Notebook: a minibinder for phytanoyl-CoA dioxygenase from Cyanophyceae

Target, phytanoyl-CoA dioxygenase: MLIANSSKISRQEVENFKRDGVICLKNVVDDYWVERMRKAVDRNLLNSNGVRGRKLKTGDVVHDYGLWLKDNDFRDLVFKSPLARVAAQIMESETINFLCDGFFVKKAKADSHVGWHNDLPYWPVKGWKCCKIWLALDPVNQENGRLEYIKGSHLWNKDLRENSNVSWFSEPSYSDILYWDMEPGDALVHHFQTIHHSIGNTTYKSRRAIVTNWTGDDVVYDPSPQTWPFQPIEEIGISEFNSLDTLRSGESIDCEIFPKIDLTPSPSPTSRGEQNPNFLKFPHRL
Starting design, an 84-residue minibinder and the first current lead: MEEFIAGLDDDDREVFEEVLRHLSPEQQDRLLEFAEEQGLSAREVVFLIRRVKAEYSPEEYLEAIRNADILIERFEPVLLAFMQ

Structure prediction before any mutation:
Amino acid sequence: MLIANSSKISRQEVENFKRDGVICLKNVVDDYWVERMRKAVDRNLLNSNGVRGRKLKTGDVVHDYGLWLKDNDFRDLVFKSPLARVAAQIMESETINFLCDGFFVKKAKADSHVGWHNDLPYWPVKGWKCCKIWLALDPVNQENGRLEYIKGSHLWNKDLRENSNVSWFSEPSYSDILYWDMEPGDALVHHFQTIHHSIGNTTYKSRRAIVTNWTGDDVVYDPSPQTWPFQPIEEIGISEFNSLDTLRSGESIDCEIFPKIDLTPSPSPTSRGEQNPNFLKFPHRL
Amino acid sequence: MEEFIAGLDDDDREVFEEVLRHLSPEQQDRLLEFAEEQGLSAREVVFLIRRVKAEYSPEEYLEAIRNADILIERFEPVLLAFMQ
Repeated sequence: MLIANSSKISRQEVENFKRDGVICLKNVVDDYWVERMRKAVDRNLLNSNGVRGRKLKTGDVVHDYGLWLKDNDFRDLVFKSPLARVAAQIMESETINFLCDGFFVKKAKADSHVGWHNDLPYWPVKGWKCCKIWLALDPVNQENGRLEYIKGSHLWNKDLRENSNVSWFSEPSYSDILYWDMEPGDALVHHFQTIHHSIGNTTYKSRRAIVTNWTGDDVVYDPSPQTWPFQPIEEIGISEFNSLDTLRSGESIDCEIFPKIDLTPSPSPTSRGEQNPNFLKFPHRL
Repeated sequence: MEEFIAGLDDDDREVFEEVLRHLSPEQQDRLLEFAEEQGLSAREVVFLIRRVKAEYSPEEYLEAIRNADILIERFEPVLLAFMQ
């Protein structure tokens, strides 16, 4: 399998990710993807195509997940954009499986903060090569809800996966904090165990982001009562993808709703390249 | 409420029913209203209950399941962190 990444992830970037548990990559996707995904997020703010056709609204933040199951733009981002290859390269993984997508919008003047947490306790997986890619669709800075990370915190409990039932952490008083100003098309890549949070949006503009979650070649299925309950997809009209019933704890995560992504290079999103033959076939709407 | 929790397996149902036993009918309606407003399934509400139970002391958990507004207040940080 070819693991080469045409976005040119350097050895230094891989080493920085391993050391810090997070990295900011510039221009992971171009303006074509940014505009396409801005329209897709805006459309889904009015009519969600996520799991069960809903948006979770928590205070002044709007978010939803599983958009790729019913929205072709989100699905194309998973299968046709550089994101899968970025995840595979940064984690030094021979294979990559997609776990879940979502969007996150902090409204103008949103005072809500997201507390310090890591991502691992929510997901039904076990293994080291797990990351989230946080894709900026708007400029990001200290005024509009940037993410901030505790440097190296993914290593604090590397060997204590079974004891990671608690996701909340006190605000660090003397740890190195990493953060970046970002332009649309820049992305943060962070390990599932890296402790992070976001600040409020004090500006007069909403700030949009897309998240995608990825698992590598050492990751197995490991559900518990404490992990997010992925619903049987027959409730949303995609009954031919009954993949959760086929998954067994300690075995491969690979299935129709956690697909392995073809890492062979594909055409630029602004070109008229051929479709990826490994594309999952989902109804466009229910 | 009976329709809302009808599809839960035995373990999930027991978690939900423990909370319901501590809530008045009015408080149960408040919890159901929250779930419907947020588009949450019964299994997703059980997930939130389990996260609150894991993140808070036993005394704080008991306080939360006796008052739907407190419980809902403690669900919201979990929902915000889940996708970010």

Every structure here, and every gain, loss or lack of change, is a computer prediction and not a laboratory measurement.

Design 1. The edits are Q38T, E55S and M83K, and together they are predicted to be harmful, so the current lead stays. In the lead, binder Q38 (helix 3) uses its side chain to hydrogen-bond the backbone of target K57, E55 (helix 4) packs on target V166 and W168 and hydrogen-bonds S167, and M83 (helix 6) packs on target Y65 and F104. After the edits, T38 only comes near target G53 and R54, S55 keeps W168 alone, and K83 shifts to target H63, losing its backbone hydrogen bond to K132. A likely reason is that a charged lysine suits the aromatic Y65 and F104 less well than methionine, but the three edits cannot be separated.

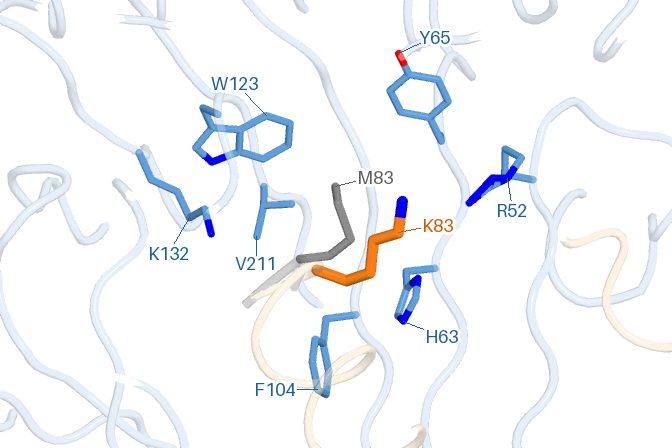
Close-up of M83K, with the old side chain in gray, the new one in orange and target residues including H63, Y65, F104 and K132 in blue. Throughout, dashed lines are the polar contacts of just the one model drawn; the discussion ignores those that don't recur across predictions.

Design 2. E55V and Q84E go into the same lead, and the pair is predicted to be harmless: no clear change, and the lead stays. V55 loses the hydrogen bonds to target S167 and packs on W168 and F169. At the C-terminal end of the binder, Q84 packs on target F104 and V114, with backbone hydrogen bonds to K132 and H196. E84 keeps F104 and the H196 bond, gives up V114 and K132, and adds a salt bridge with target R207 plus hydrogen bonds to W134 and S198. Perhaps these gains and losses roughly cancel.

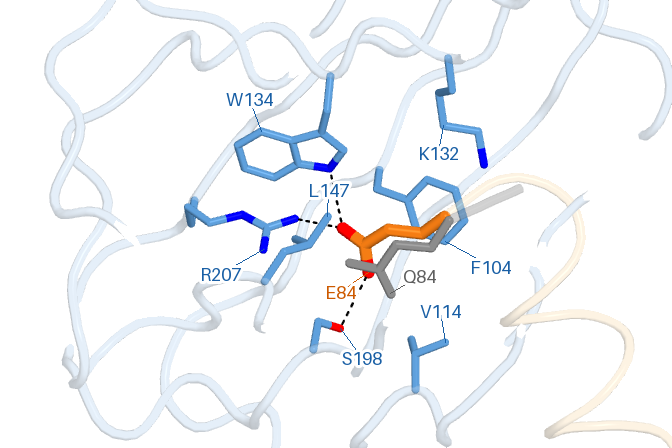
Close-up of Q84E, with target residues including F104, W134, S198 and R207.

Design 3. Here the edits are A81K and F82M, neighbors in helix 6. Together they are predicted to be helpful, and this design becomes the current lead. A81 packs on target H117 and W168; K81 packs on G115, H117 and Y122 and keeps its backbone hydrogen bond to H117. F82 packs on target Y65, Y122, W123 and W228, and M82 holds all of these but Y65. The longer side chain at 81 may help by covering more of the target, though nothing here separates it from the change at 82. Binder R51 loses its hydrogen bonds to target N165 and S167 along the way.

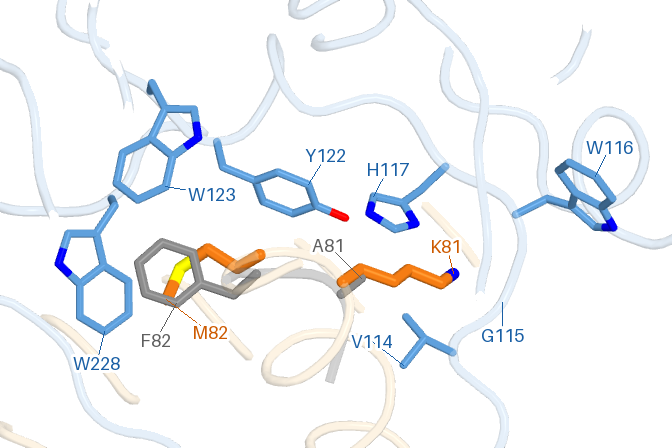
Close-up of A81K and F82M, with target residues including G115, H117, Y122, W123 and W228.

Design 4. With F47Y and Q84H, computed binding goes down by a large margin, and the lead is kept. F47 sits in helix 4 against target Y122, Q226, T227, W228 and P229, and Y47 touches the same five. H84 stays on F104, V114, L147 and S198 and adds H117 and H197, but its backbone hydrogen bond to H196 is gone. Tyrosine's extra hydroxyl may be unwelcome in so greasy a spot; even so, the contacts do not account for so large a drop.

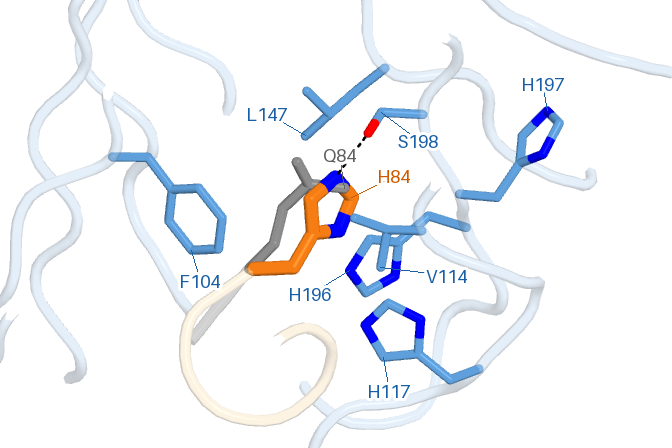
Close-up of Q84H, with target residues including F104, H117, H196, H197 and S198.

Design 5. G39A and E44K are predicted to be harmless as a pair, and the lead does not change. G39, in the loop before helix 4, only comes near target R52 and R54, and A39 makes no lasting contact. E44 hydrogen-bonds target Y65 and packs on W228; K44 gives up that bond but packs on Y65, W228 and P229. The long carbon chain of lysine may make up for the lost hydrogen bond.

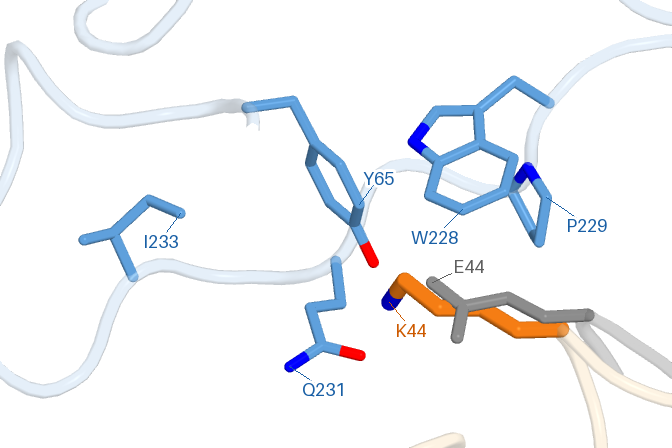
Close-up of E44K, with target residues including Y65, W228 and P229.

Design 6. F75M and Q84E are made together, with no real change expected, and the lead stays. Residue 75 (helix 6) has no lasting target contact before or after. E84 forms salt bridges with target K106 and R207 and hydrogen-bonds W134 and S198, while contact with V114 is lost. Opposite charges suit each other here, yet Q84 already holds F104, L147 and S198, which may be why no gain is predicted.

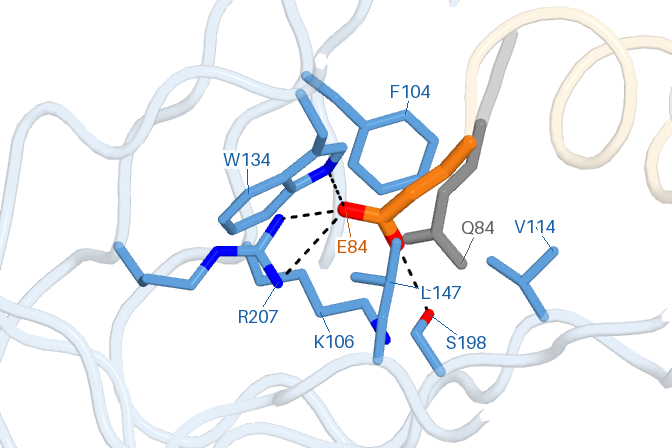
Close-up of Q84E, with target residues including F104, K106, W134 and R207.

Design 7. The edits Q38R, R51L and L80Y are together predicted to destabilize the complex severely, and the lead is kept. In the lead, Q38 hydrogen-bonds the backbone of target K57, R51 hydrogen-bonds Q226, and L80 (helix 6) packs on T58, V61, F104 and V114. The edited binder has no reliably modelled position on the target, so its new contacts cannot be read. Tyrosine is bulkier than leucine and may not fit at 80, but no single edit can be blamed.

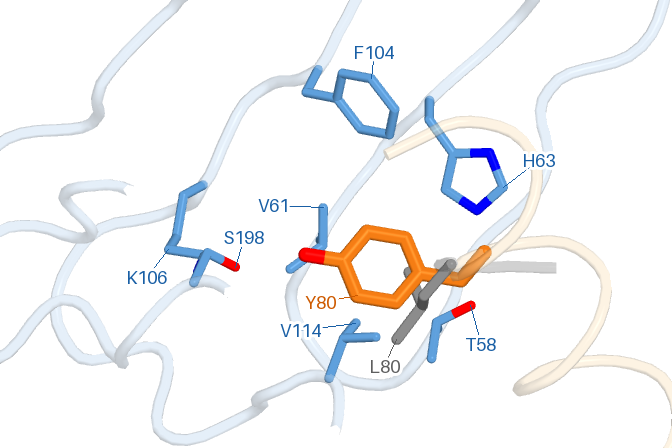
Close-up of L80Y, with target residues including T58, V61, F104 and V114.

Design 8. F47E, Y56R and L79E are expected to hurt badly as a group, and the lead remains. F47 packs on target Y122, Q226, T227, W228 and P229; Y56 has no steady contact, and L79 only comes near T58 and H63. Again the modelled placement is too uncertain to give new contacts. A negative charge in place of F47's aromatic ring is a plausible cause, since it would suit neighbors such as W228 and P229 poorly.

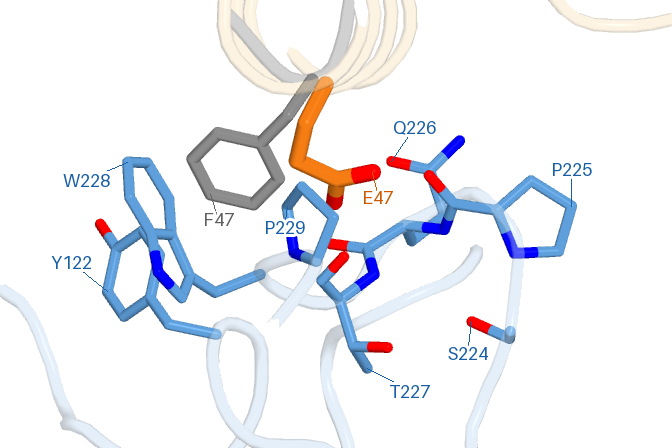
Close-up of F47E laid onto the earlier design's pose, with target residues including Y122, Q226, W228 and P229.

Design 9. Next come F47L and L80K, and computed binding falls steeply; the lead stays. L47 keeps target Q226, T227 and W228 but loses Y122 and P229. K80 still packs on T58 and V114 but no longer on V61 or F104. Lysine's charge is probably out of place in the hydrophobic surroundings of L80, though the smaller side chain at 47 may share the blame.

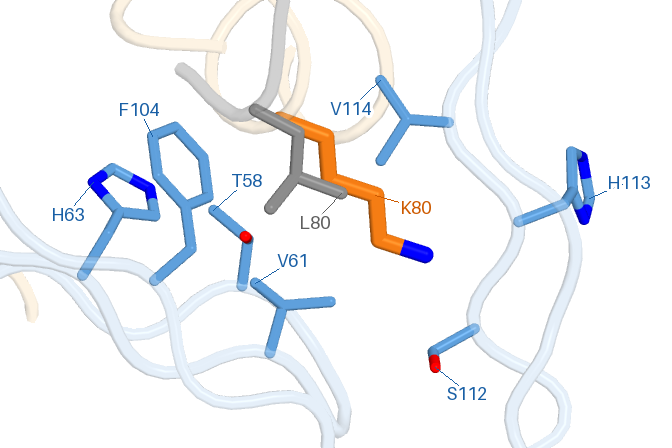
Close-up of L80K, with target residues including T58, V61, F104 and V114.

Design 10. E36L and Q84E are predicted to be harmless together, leaving the lead in place. E36 (helix 3) has no steady contact, and L36 only comes near target R54. E84 again forms a salt bridge with target R207 and hydrogen-bonds W134 and S198, while V114 and the backbone bond to K132 are lost. As in design 6, the added charge pairing may merely replace contacts that Q84 already had.

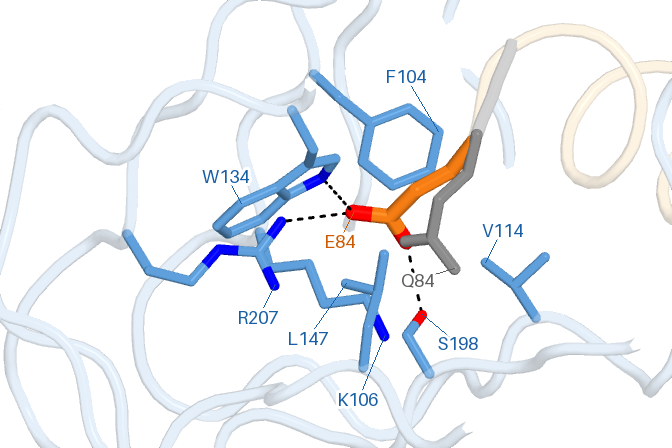
Close-up of Q84E, with target residues including F104, V114, W134, S198 and R207.

Design 11. G39T, R43H and F47Y together are predicted to be harmful, so the lead is unchanged. T39 gains hydrogen bonds to target R52. H43 (helix 4) still packs on P229 but loses Q231, and Y47 keeps Q226, T227, W228 and P229 but loses Y122. The polar hydroxyl at 47 may again be the problem, and the new bonds at 39 do not make up the difference.

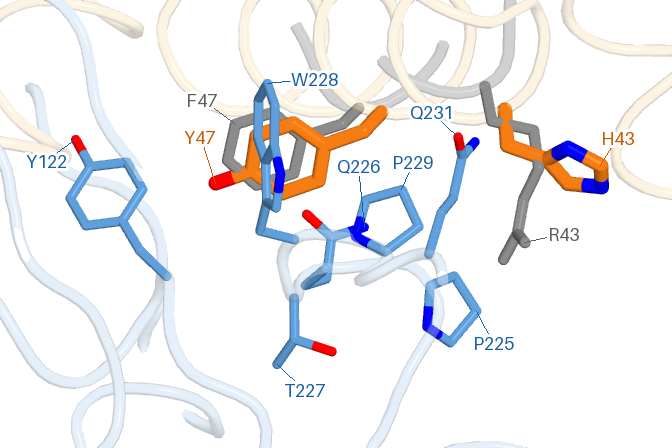
Close-up of F47Y and R43H, with target residues including Y122, Q226, W228, P229 and Q231.

Design 12. The edits are E44Q and P77Q, and the pair is predicted to stabilize the complex; this is the new current lead. Q44 still packs on target W228, adds P229, and trades the hydrogen bond to Y65 for one from its side chain to the backbone of P229. P77 (helix 6) has no steady contact, whereas the side chain of Q77 hydrogen-bonds the backbone of H113 and G115. The uncharged, polar glutamines probably help by forming these bonds, but their shares cannot be told apart.

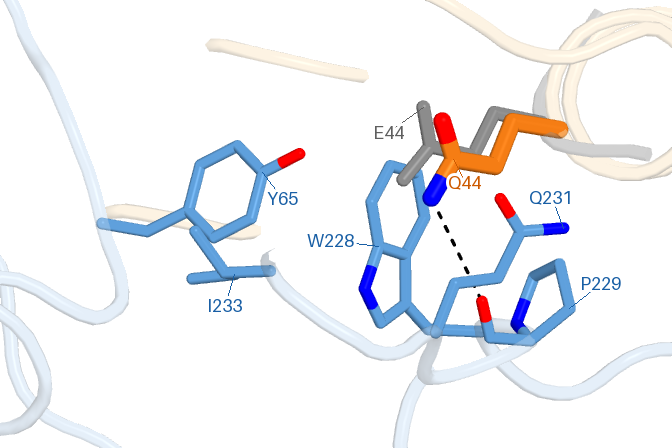
Close-up of E44Q, with target residues including Y65, W228 and P229.

Design 13. R51Q, A54L and Q84E, taken together, are expected to help, and the design becomes the current lead. Q51 still packs on target Y122 and now hydrogen-bonds R161 and the backbone of Q226. L54 (helix 4) packs on R161, which A54 did not reach. E84 forms its salt bridge with R207 once more, and binder E55 gains contact with Y122. Removing a positive charge at 51, close to the target's own R161, may ease repulsion. Q84E made no clear difference in three earlier designs, but its share here is not isolated.

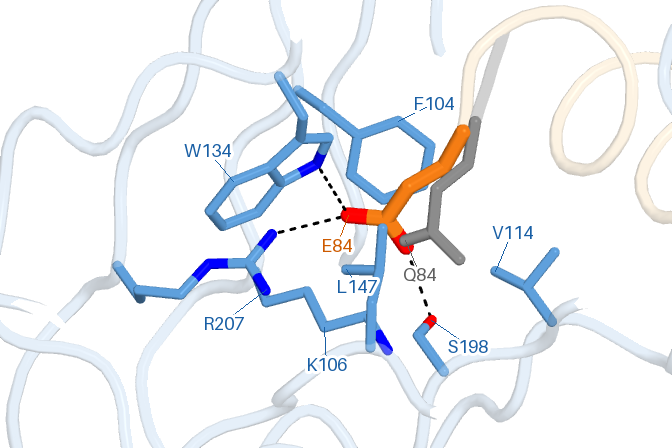
Close-up of Q84E, with target residues including F104, L147, W134, S198 and R207.

Design 14. Q51R, L54A and M82F are predicted to be harmful together, and the lead stays. R51 keeps target Y122 and Q226 but loses the hydrogen bond to R161, and A54 no longer packs on R161. F82 regains Y65 but loses its backbone hydrogen bond to K132. Putting like charges near each other at 51 and R161 may be part of the cost, in line with design 13.

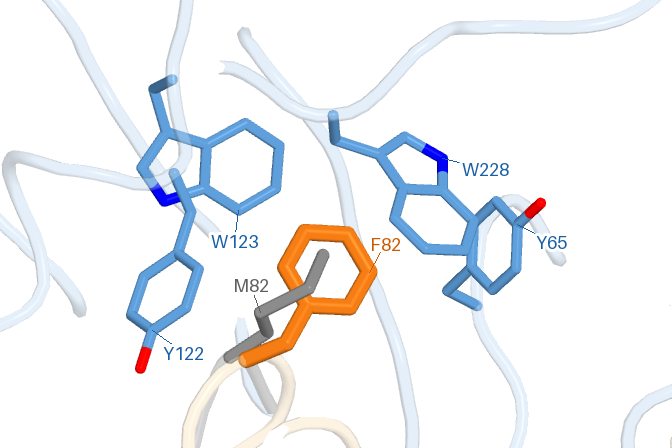
Close-up of M82F, with target residues Y65, Y122, W123 and W228.

Design 15. Q38D and Q44M send computed binding down, and the lead is kept. Q38 hydrogen-bonds the backbone of target G53 and packs on R54; D38 only comes near R52, K55 and K57. M44 still packs on W228 and P229 but loses the hydrogen bonds to Y65 and to the backbone of P229. Methionine cannot replace glutamine's hydrogen bonds, which may explain part of the loss.

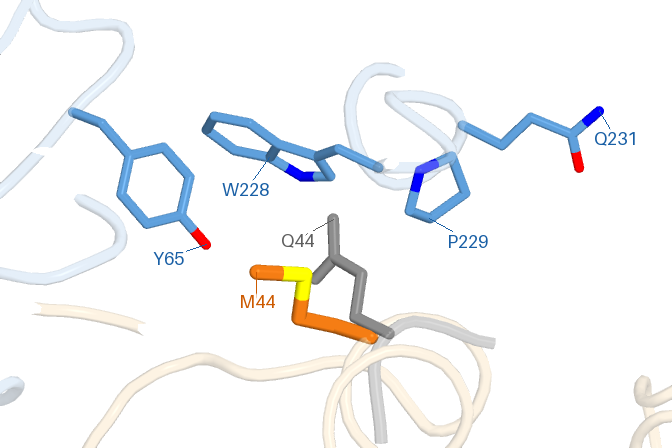
Close-up of Q44M, with target residues Y65, W228, P229 and Q231.

The best design overall is therefore design 13, predicted to be far better than the start. It carries E44Q, R51Q, A54L, P77Q, A81K, F82M and Q84E.

Final design: MEEFIAGLDDDDREVFEEVLRHLSPEQQDRLLEFAEEQGLSARQVVFLIRQVKLEYSPEEYLEAIRNADILIERFEQVLLKMME

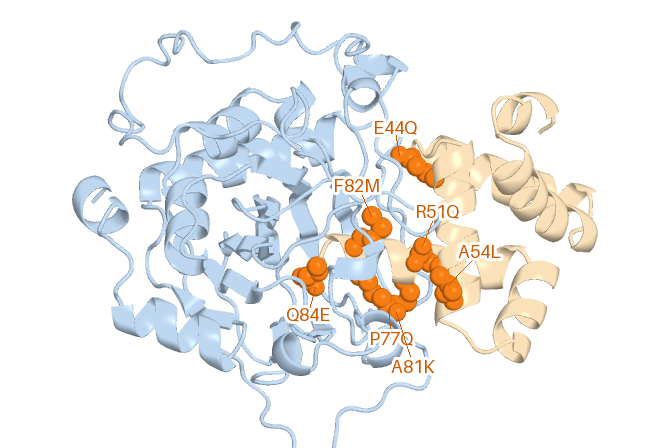
The whole final complex, with the target in pale blue, the binder in pale orange and the side chains that differ from the start as orange spheres.

What this target wants from a binder, as far as the predictions go, is a hydrophobic core with well-placed polar groups around it. At 47 they favor phenylalanine against target Y122, W228 and P229: tyrosine, leucine and glutamate all appear in weaker designs, though always with other edits. At 80 they favor leucine against V61, F104 and V114, and both tyrosine and lysine coincide with large predicted losses. Methionine at 83 looks worth keeping beside Y65 and F104, on the evidence of one grouped edit.

Around this core, glutamine suits 44, where lysine is tolerated and methionine appears in a weaker design. Glutamine at 77 can reach the backbone of H113 and G115. Near R161, glutamine at 51 and leucine at 54 are favored over arginine and alanine, as a set. Lysine at 81 and methionine at 82 are favored as a pair. Glutamine at 38 is the safe choice, since threonine, arginine and aspartate all occur in weaker designs. Position 84 accepts glutamine or glutamate, the latter pairing with R207, while histidine there coincides with a large loss.

The things to avoid are charge at 47 or 80, added polarity at 47, and a positive charge at 51 facing R161. Because every design combined edits, these remain leanings until single changes are tested.